# Substitutions in a Minibinder Against an Archaeal Toprim Domain-Containing Protein

The target is a Toprim domain-containing protein from Archaea.

Target sequence: MELETVEEWALSLAASKLPVIVEGKRDVSSLKELGVEHVFCLNKEPLYKVIETMASHSKKVVLLTDFDKEGKKLYGVLSSGLSRHGVVVDRFYREWLQKNTEASTIEGLKAT

Starting binder sequence: QEYEEAKELFSRGLEIAEELLKRDPDDEEVKEAYGMFLYYYGFYDEAVYEFEKGKDEELYEEMEKESAELIKNEKFKEILRKLEEKLAQ

The predicted pose of the binder on its target:
Amino acid sequence: MELETVEEWALSLAASKLPVIVEGKRDVSSLKELGVEHVFCLNKEPLYKVIETMASHSKKVVLLTDFDKEGKKLYGVLSSGLSRHGVVVDRFYREWLQKNTEASTIEGLKAT
Amino acid sequence: QEYEEAKELFSRGLEIAEELLKRDPDDEEVKEAYGMFLYYYGFYDEAVYEFEKGKDEELYEEMEKESAELIKNEKFKEILRKLEEKLAQ
Repeated sequence: MELETVEEWALSLAASKLPVIVEGKRDVSSLKELGVEHVFCLNKEPLYKVIETMASHSKKVVLLTDFDKEGKKLYGVLSSGLSRHGVVVDRFYREWLQKNTEASTIEGLKAT
Repeated sequence: QEYEEAKELFSRGLEIAEELLKRDPDDEEVKEAYGMFLYYYGFYDEAVYEFEKGKDEELYEEMEKESAELIKNEKFKEILRKLEEKLAQ
């Protein structure tokens, strides 16, 4: 089924049971309000530690960093690090938001 | 062209740093180098991806500018040599 709304996107993401990594606690709160519960924030941990932790828990993750320049750089860093540790990084959920919303941040999804 | 040369240095640096962190996961100097190499390696990967998908030309232009500066300044080669010395111990 094609996703048409942020609500459908969120239900699909929740049903996938994939762990979701976001930048901060406000992003976590925003996703939980949408029903996505398996969410972890970076919480200013060293990236090496975050990567090791996620690799020990999962073989596939969703990364939802902000969609601006700095968020794209962070996405590249995390996805490369996770891939080097054998973790598949899903792009579908992130790219759906980039294509189908005007939000610049995960926190801003409810305004769309 | 220059980003490919720079990316090879980052990849080598990551390999060495990953090995050293298996020996001593708390080595702060190696962690710092790992973070630096991973930053540029991952940034370059995403910049190329975004450019090839037609999604972001500005990120790619920033990558090319940084590549030219990195190669000229010899900074990463010096850091890589230090890691290689540590690995040989």

All structures and changes in binding are computational predictions, unconfirmed by measurement.

## Design 1

With alanine in place of Tyr49 and lysine in place of Leu59, the binder is predicted to greatly underperform its parent, the starting sequence. Tyr49, in helix 2, lies against target Arg91 and hydrogen-bonds to target Glu95, while Leu59, in helix 3, rests among target Lys69, Lys72 and Lys73. The variant cannot be placed reliably; lost ring packing and repulsion between lysines are both plausible causes.

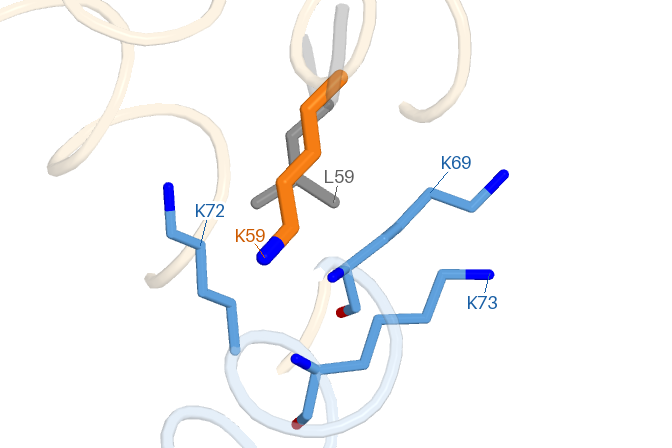
Lysine (orange) in place of Leu59 (gray), overlaid on the parent's pose, with target Lys69, Lys72 and Lys73 (blue). Throughout, dashed lines are the polar contacts of just the one model drawn; the text counts only contacts that most of the models share.

## Design 2

With lysine in place of Leu14 and glutamate in place of Asp56, predicted recognition of the target is far poorer than in the parent. Leu14, in helix 1, touches target Arg84, and the loop residue Asp56 forms a salt bridge with target Lys72. No dependable complex emerges, but the new lysine may repel the arginine, and the longer acid may misalign the bridge.

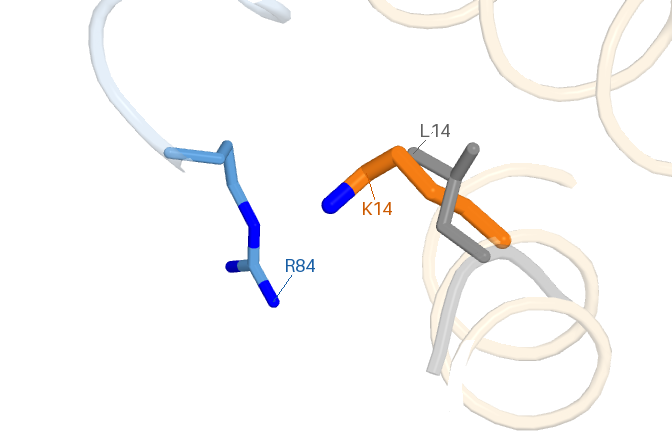
Lysine in place of Leu14, beside target Arg84.

## Design 3

Given arginine in place of both Ser11 and Glu15, the binder is expected to bind about as before, and the parent stays. Both helix 1 positions originally only graze target Arg84. Arg15 still does, and Arg11 makes no lasting contact, suggesting that these peripheral sites tolerate positive charge.

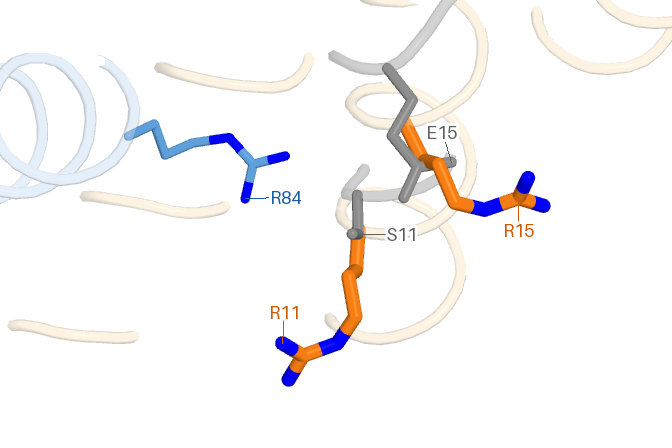
Arginines in place of Ser11 and Glu15, near target Arg84.

## Design 4

The variant with valine in place of Glu18 and phenylalanine in place of Tyr49 falls far below the parent in computed binding. Val18, in helix 1, gives up a salt bridge to target Arg84. Phe49 lacks the hydroxyl that bonds to target Glu95 and loses its packing too, while binder Lys55 releases target Glu95 and Gln98. These polar links may help hold the binder in register.

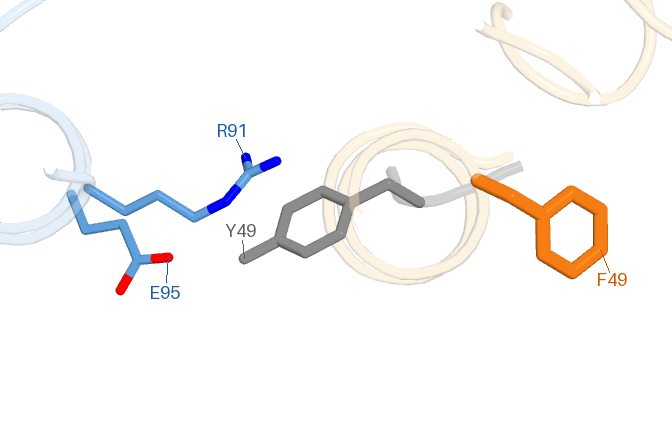
Phenylalanine in place of Tyr49, with target Arg91 and Glu95.

## Design 5

With tyrosine in place of Leu14 and isoleucine in place of Leu59, modelled recognition is much poorer than the parent's. The leucines meet target Arg84 and the target's lysine cluster, respectively, and the new contacts are uncertain. Neither substitution alters charge, so bulk or branching may be responsible.

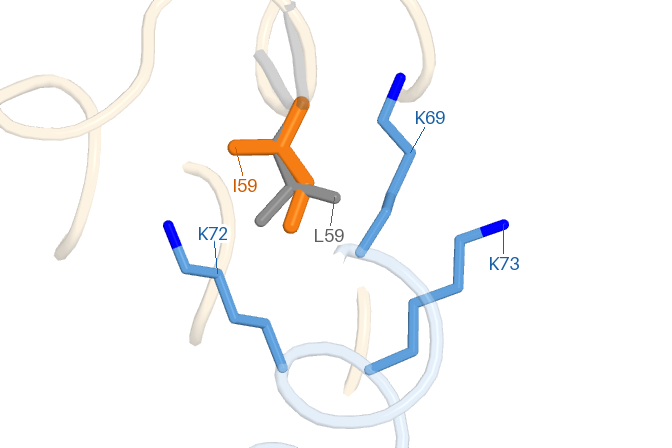
Isoleucine in place of Leu59, with target Lys69, Lys72 and Lys73.

## Design 6

Carrying aspartate in place of Leu14 and tryptophan in place of Tyr49, the binder is predicted to bind far less readily. Its orientation is unresolved. Aspartate could pair with target Arg84 but sacrifices leucine's nonpolar surface, and tryptophan may not reproduce tyrosine's hydrogen bond to target Glu95.

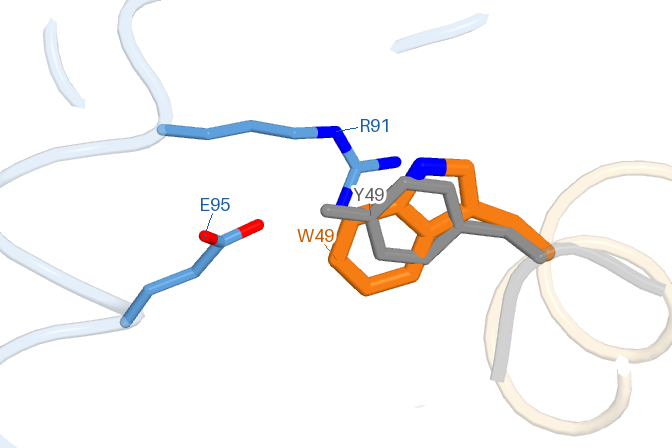
Tryptophan in place of Tyr49, with target Arg91 and Glu95.

## Design 7

With glycine in place of Tyr49, asparagine in place of Glu62, and arginine in place of Lys55 and Glu66, predicted binding trails far behind the parent's. In the parent, Tyr49 and Lys55 engage target Glu95, Glu62 pairs with target Lys69 and Lys73, and Glu66 brushes the latter. No reliable arrangement results. Glycine may loosen helix 2, and a less acidic helix 3 probably suits those lysines poorly.

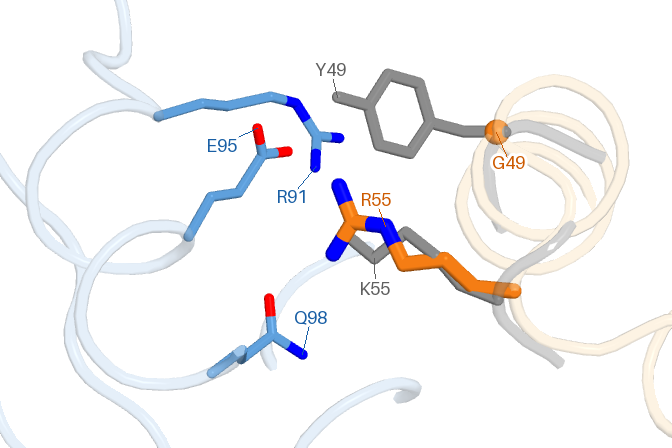
Glycine in place of Tyr49 and arginine in place of Lys55, overlaid on the parent's pose, with target Arg91, Glu95 and Gln98.

## Design 8

With phenylalanine in place of Leu38 and isoleucine in place of Tyr49, computed recognition is much weaker than in the parent. Leu38, in helix 2, fits against target Val77, Ser80 and Gly81, small residues that allow a close approach. The new geometry is uncertain, but phenylalanine may crowd this surface, and isoleucine's side chain cannot hydrogen-bond to target Glu95.

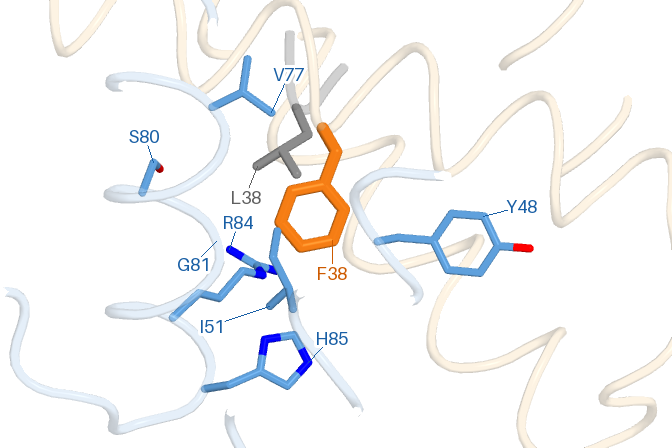
Phenylalanine in place of Leu38, amid target residues including Val77, Ser80 and Gly81.

## Design 9

Given glutamate in place of Leu14 and isoleucine in place of Tyr39, the binder is expected to bind much less readily. Leu14 leans on target Arg84 and Tyr39, in helix 2, on target Val77. The variant has no well-defined binding mode; any new attraction to the arginine apparently fails to offset altered packing.

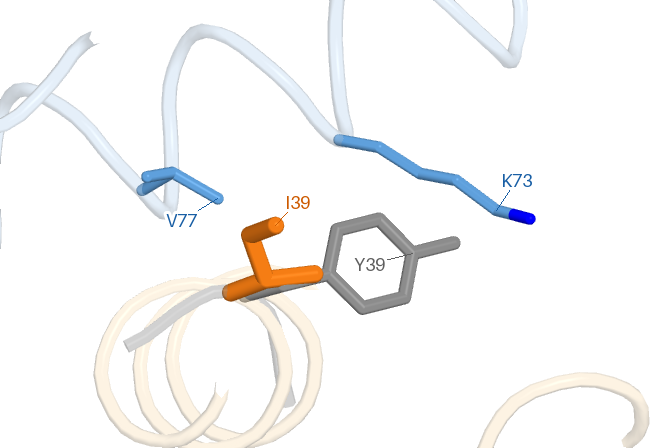
Isoleucine in place of Tyr39, with target Lys73 and Val77.

## Design 10

The variant with tyrosine in place of Leu21, tryptophan in place of Tyr39, asparagine in place of Gly42 and threonine in place of Glu46 is predicted to underperform the parent severely. Leu21 meets target Tyr48, Tyr39 and Gly42 face target Val77, and Glu46 forms a salt bridge with target Arg91. Crowding or the missing charge could explain why no convincing complex forms.

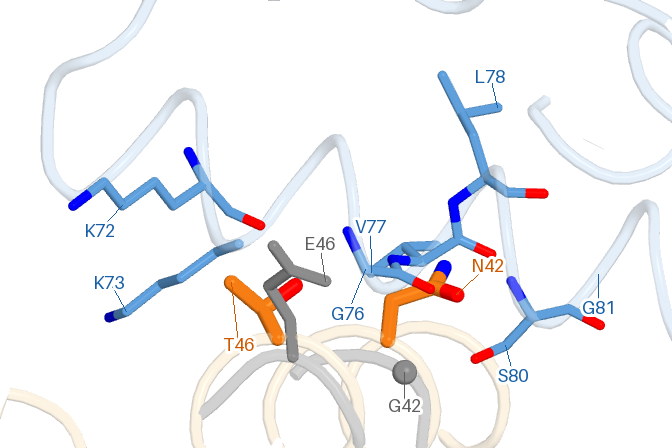
Asparagine in place of Gly42 and threonine in place of Glu46, overlaid on the parent's pose, near target Gly76, Val77 and Ser80.

## Design 11

With tyrosine in place of Phe43 and phenylalanine in place of Leu59, predicted recognition improves, and this design becomes the parent. Tyr43, in helix 2, keeps the contact with target Lys73, and Phe59 those with target Lys69, Lys72 and Lys73. The salt bridge to target Lys73 passes from binder Glu62 to Glu66. Aromatic faces may suit the lysines' long hydrocarbon stems, though neither substitution is tested alone.

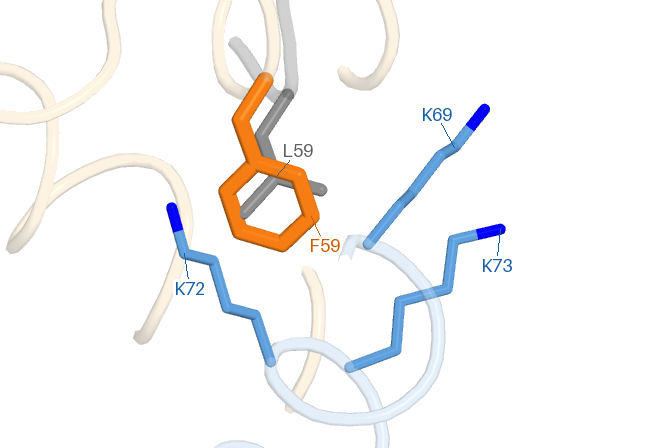
Phenylalanine in place of Leu59, with target Lys69, Lys72 and Lys73.

## Design 12

Carrying glutamine in place of Leu14 and arginine in place of Glu66, the binder is modelled as binding far less readily. Gln14 only skims target Arg84, and Arg66 forfeits the salt bridge to target Lys73. Binder Tyr39 also loses a hydrogen bond to that lysine, and Leu38 shifts from target Val77 and Gly81 to target Tyr48, suggesting a wider slippage.

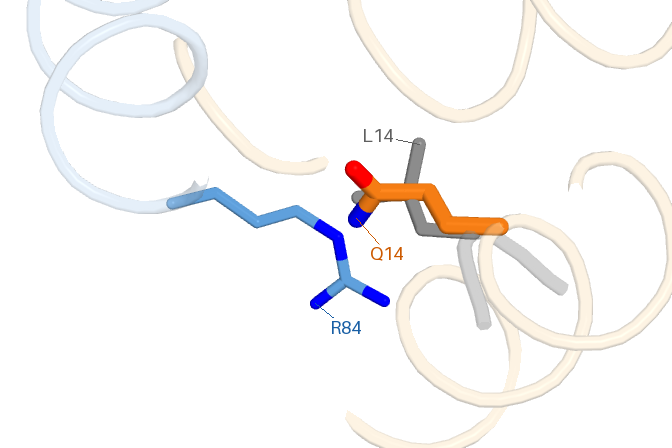
Glutamine in place of Leu14, beside target Arg84.

## Design 13

With methionine in place of Tyr41 and aspartate in place of Glu46, computed binding falls far short of the parent's. In helix 2, Tyr41 covers target Ser80, while Glu46 lies across target Tyr75 and Gly76 and pairs with target Arg91. The new contacts are unresolved, but aspartate may be too short, and methionine lacks the ring's flat face.

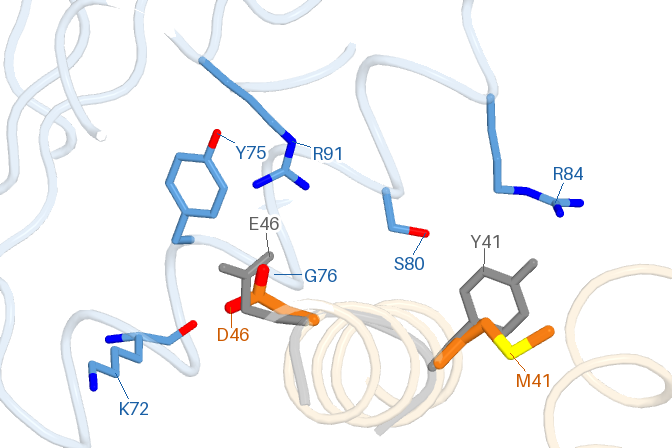
Methionine in place of Tyr41 and aspartate in place of Glu46, near target Tyr75, Gly76, Ser80 and Arg91.

## Design 14

With arginine in place of Glu15 and histidine in place of Phe59, predicted recognition is far poorer than the parent's. No trustworthy placement emerges. Since the peripheral Arg15 is tolerated in design 3, the smaller, more polar ring among the target's lysines seems the likelier cause, although it is not isolated.

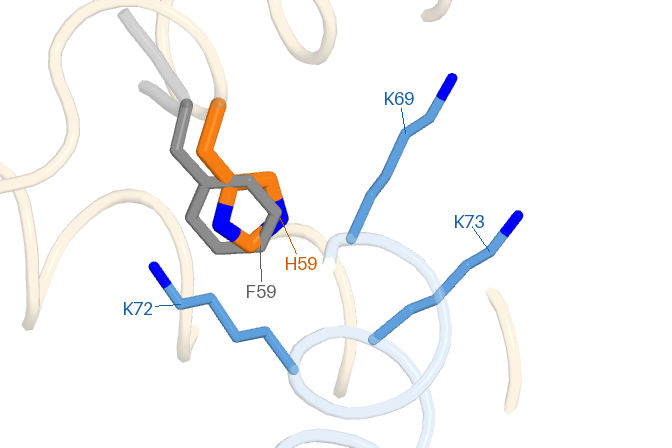
Histidine in place of Phe59, with target Lys69, Lys72 and Lys73.

## Design 15

Given lysine in place of Glu2, glutamate in place of Lys53, valine in place of Leu70 and serine in place of Asn73, the binder is expected to bind more readily and becomes the parent. None of these positions steadily touches the target before or after. Binder Tyr39 leaves target Val77, and binder Lys55 loses its hydrogen bond to target Gln98. The contacts do not explain the gain.

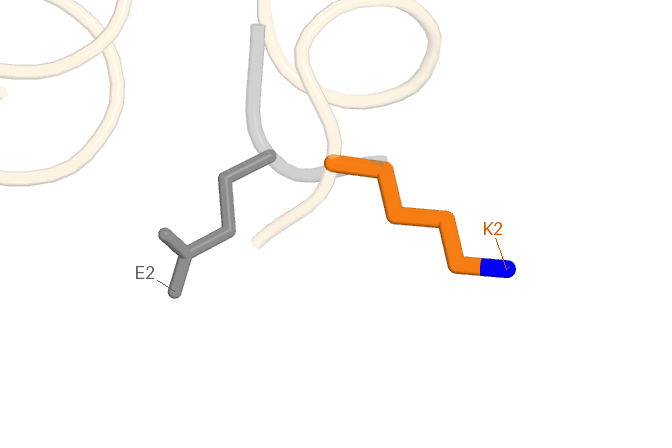
Lysine in place of Glu2, with no target residue nearby.

## Design 16

With phenylalanine in place of Leu21, proline in place of Tyr34, valine in place of Glu46 and tryptophan in place of Tyr49, modelled binding greatly underperforms the parent's. Phe21 and Pro34 still touch target Tyr48, though proline may strain helix 2. Val46 retains only target Gly76, losing the bridge to target Arg91. Trp49 preserves packing, but neither it nor Lys55 bonds to target Glu95. Packing alone appears insufficient.

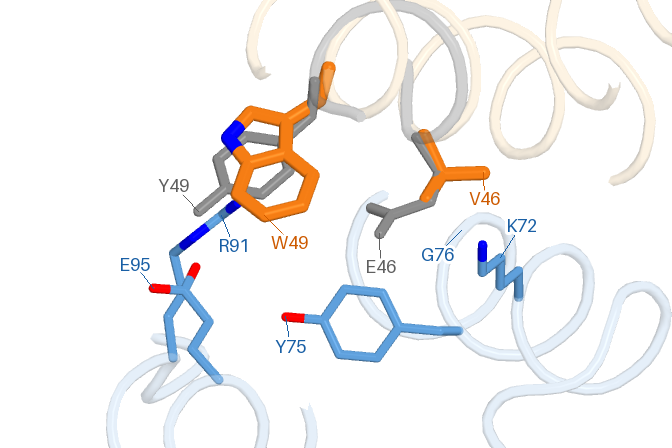
Valine in place of Glu46 and tryptophan in place of Tyr49, near target Gly76, Arg91 and Glu95.

## Design 17

With asparagine in place of Asp45 and phenylalanine in place of Gly54, computed recognition improves over the parent, and both substitutions carry forward. Asn45 keeps the hydrogen bond to target Ser80. Phe54, ending helix 2, reaches target Gln98 and Lys99, where glycine has no contact, and binder Glu50 gains a hydrogen bond to that glutamine. These additions may outweigh changes at target Glu95, which loses Tyr49's packing and Lys55's salt bridge and now lies near the binder's like-charged Glu53.

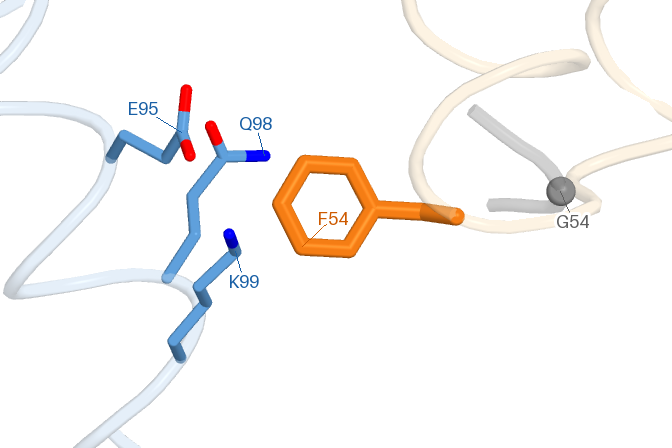
Phenylalanine in place of Gly54, with target Glu95, Gln98 and Lys99.

## Design 18

Carrying valine in place of Tyr34, phenylalanine in place of Leu38, isoleucine in place of Tyr39 and tyrosine in place of Phe59, the binder is predicted to bind far less readily. The original residues span the target from Tyr48 across Val77 to the lysine cluster. The variant's placement is doubtful; reshaped packing and removal of Tyr39's hydrogen bond to target Lys73 may both contribute.

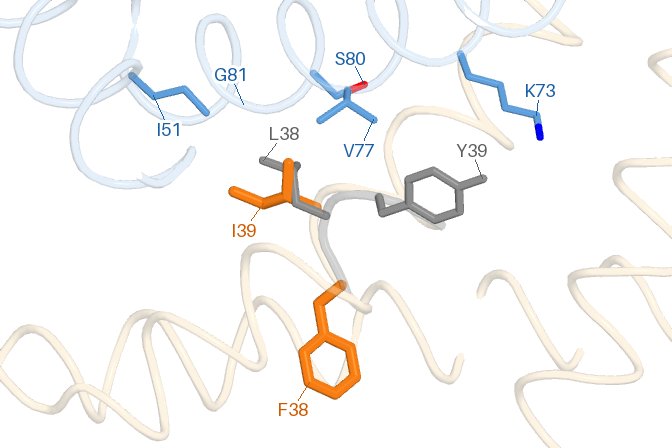
Phenylalanine in place of Leu38 and isoleucine in place of Tyr39, overlaid on the parent's pose, near target Lys73, Val77 and Gly81.

## Design 19

With glycine in place of Phe54 and tyrosine in place of Lys55, predicted binding parallels that of the parent, which is retained. Gly54 vacates target Gln98 and Lys99, but Tyr55, unlike the disengaged lysine, covers them and hydrogen-bonds to target Glu95. A ring from either position may serve this patch.

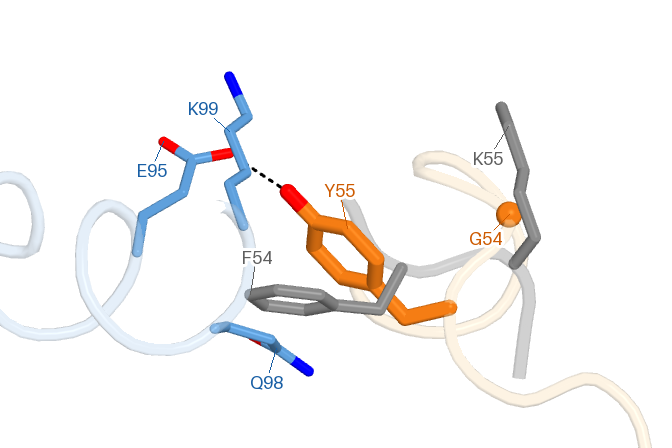
Glycine in place of Phe54 and tyrosine in place of Lys55, with the parent overlaid on the new pose, beside target Glu95, Gln98 and Lys99.

## What the predictions favor

Design 17 is the best overall, combining the substitutions of designs 11, 15 and 17. It has a confidently modelled interface and is predicted to bind far better than the starting binder.

Final sequence: QKYEEAKELFSRGLEIAEELLKRDPDDEEVKEAYGMFLYYYGYYNEAVYEFEEFKDEEFYEEMEKESAEVIKSEKFKEILRKLEEKLAQ

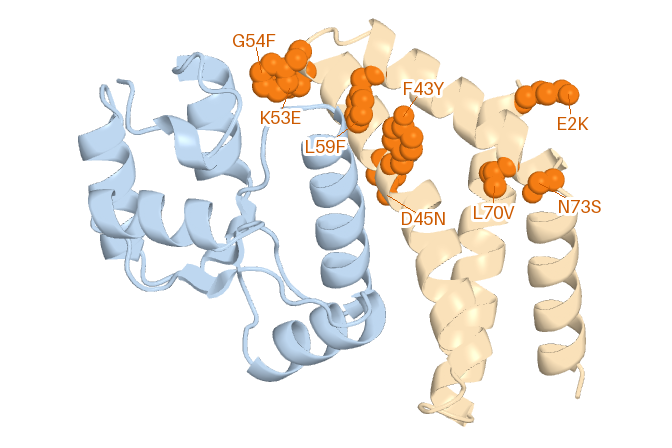
The final complex, with the target pale blue, the binder pale orange and side chains differing from the start as orange spheres.

The predictions favor a binder that meets the target's lysine cluster with rings (Tyr39, Tyr43 and Phe59) and acids (Glu50, Asp56, Glu62 and Glu66). Along helix 2, they favor Leu38 against target Val77 and Gly81, Tyr41 and a hydrogen-bonding residue 45 at target Ser80, Glu46 paired with target Arg91, and Tyr49 bonded to target Glu95. Binder Leu14 and Glu18 offer target Arg84 nonpolar surface and opposite charge, while Leu21 and Tyr34 cover target Tyr48. A ring at binder position 54 or 55 extends the interface to target Gln98 and Lys99.

The predictions disfavor replacing binder Leu14, Glu46 or Tyr49, enlarging Leu38, and putting positive charge or a more polar ring at position 59. Because substitutions always come in groups, these preferences remain inferences about individual positions.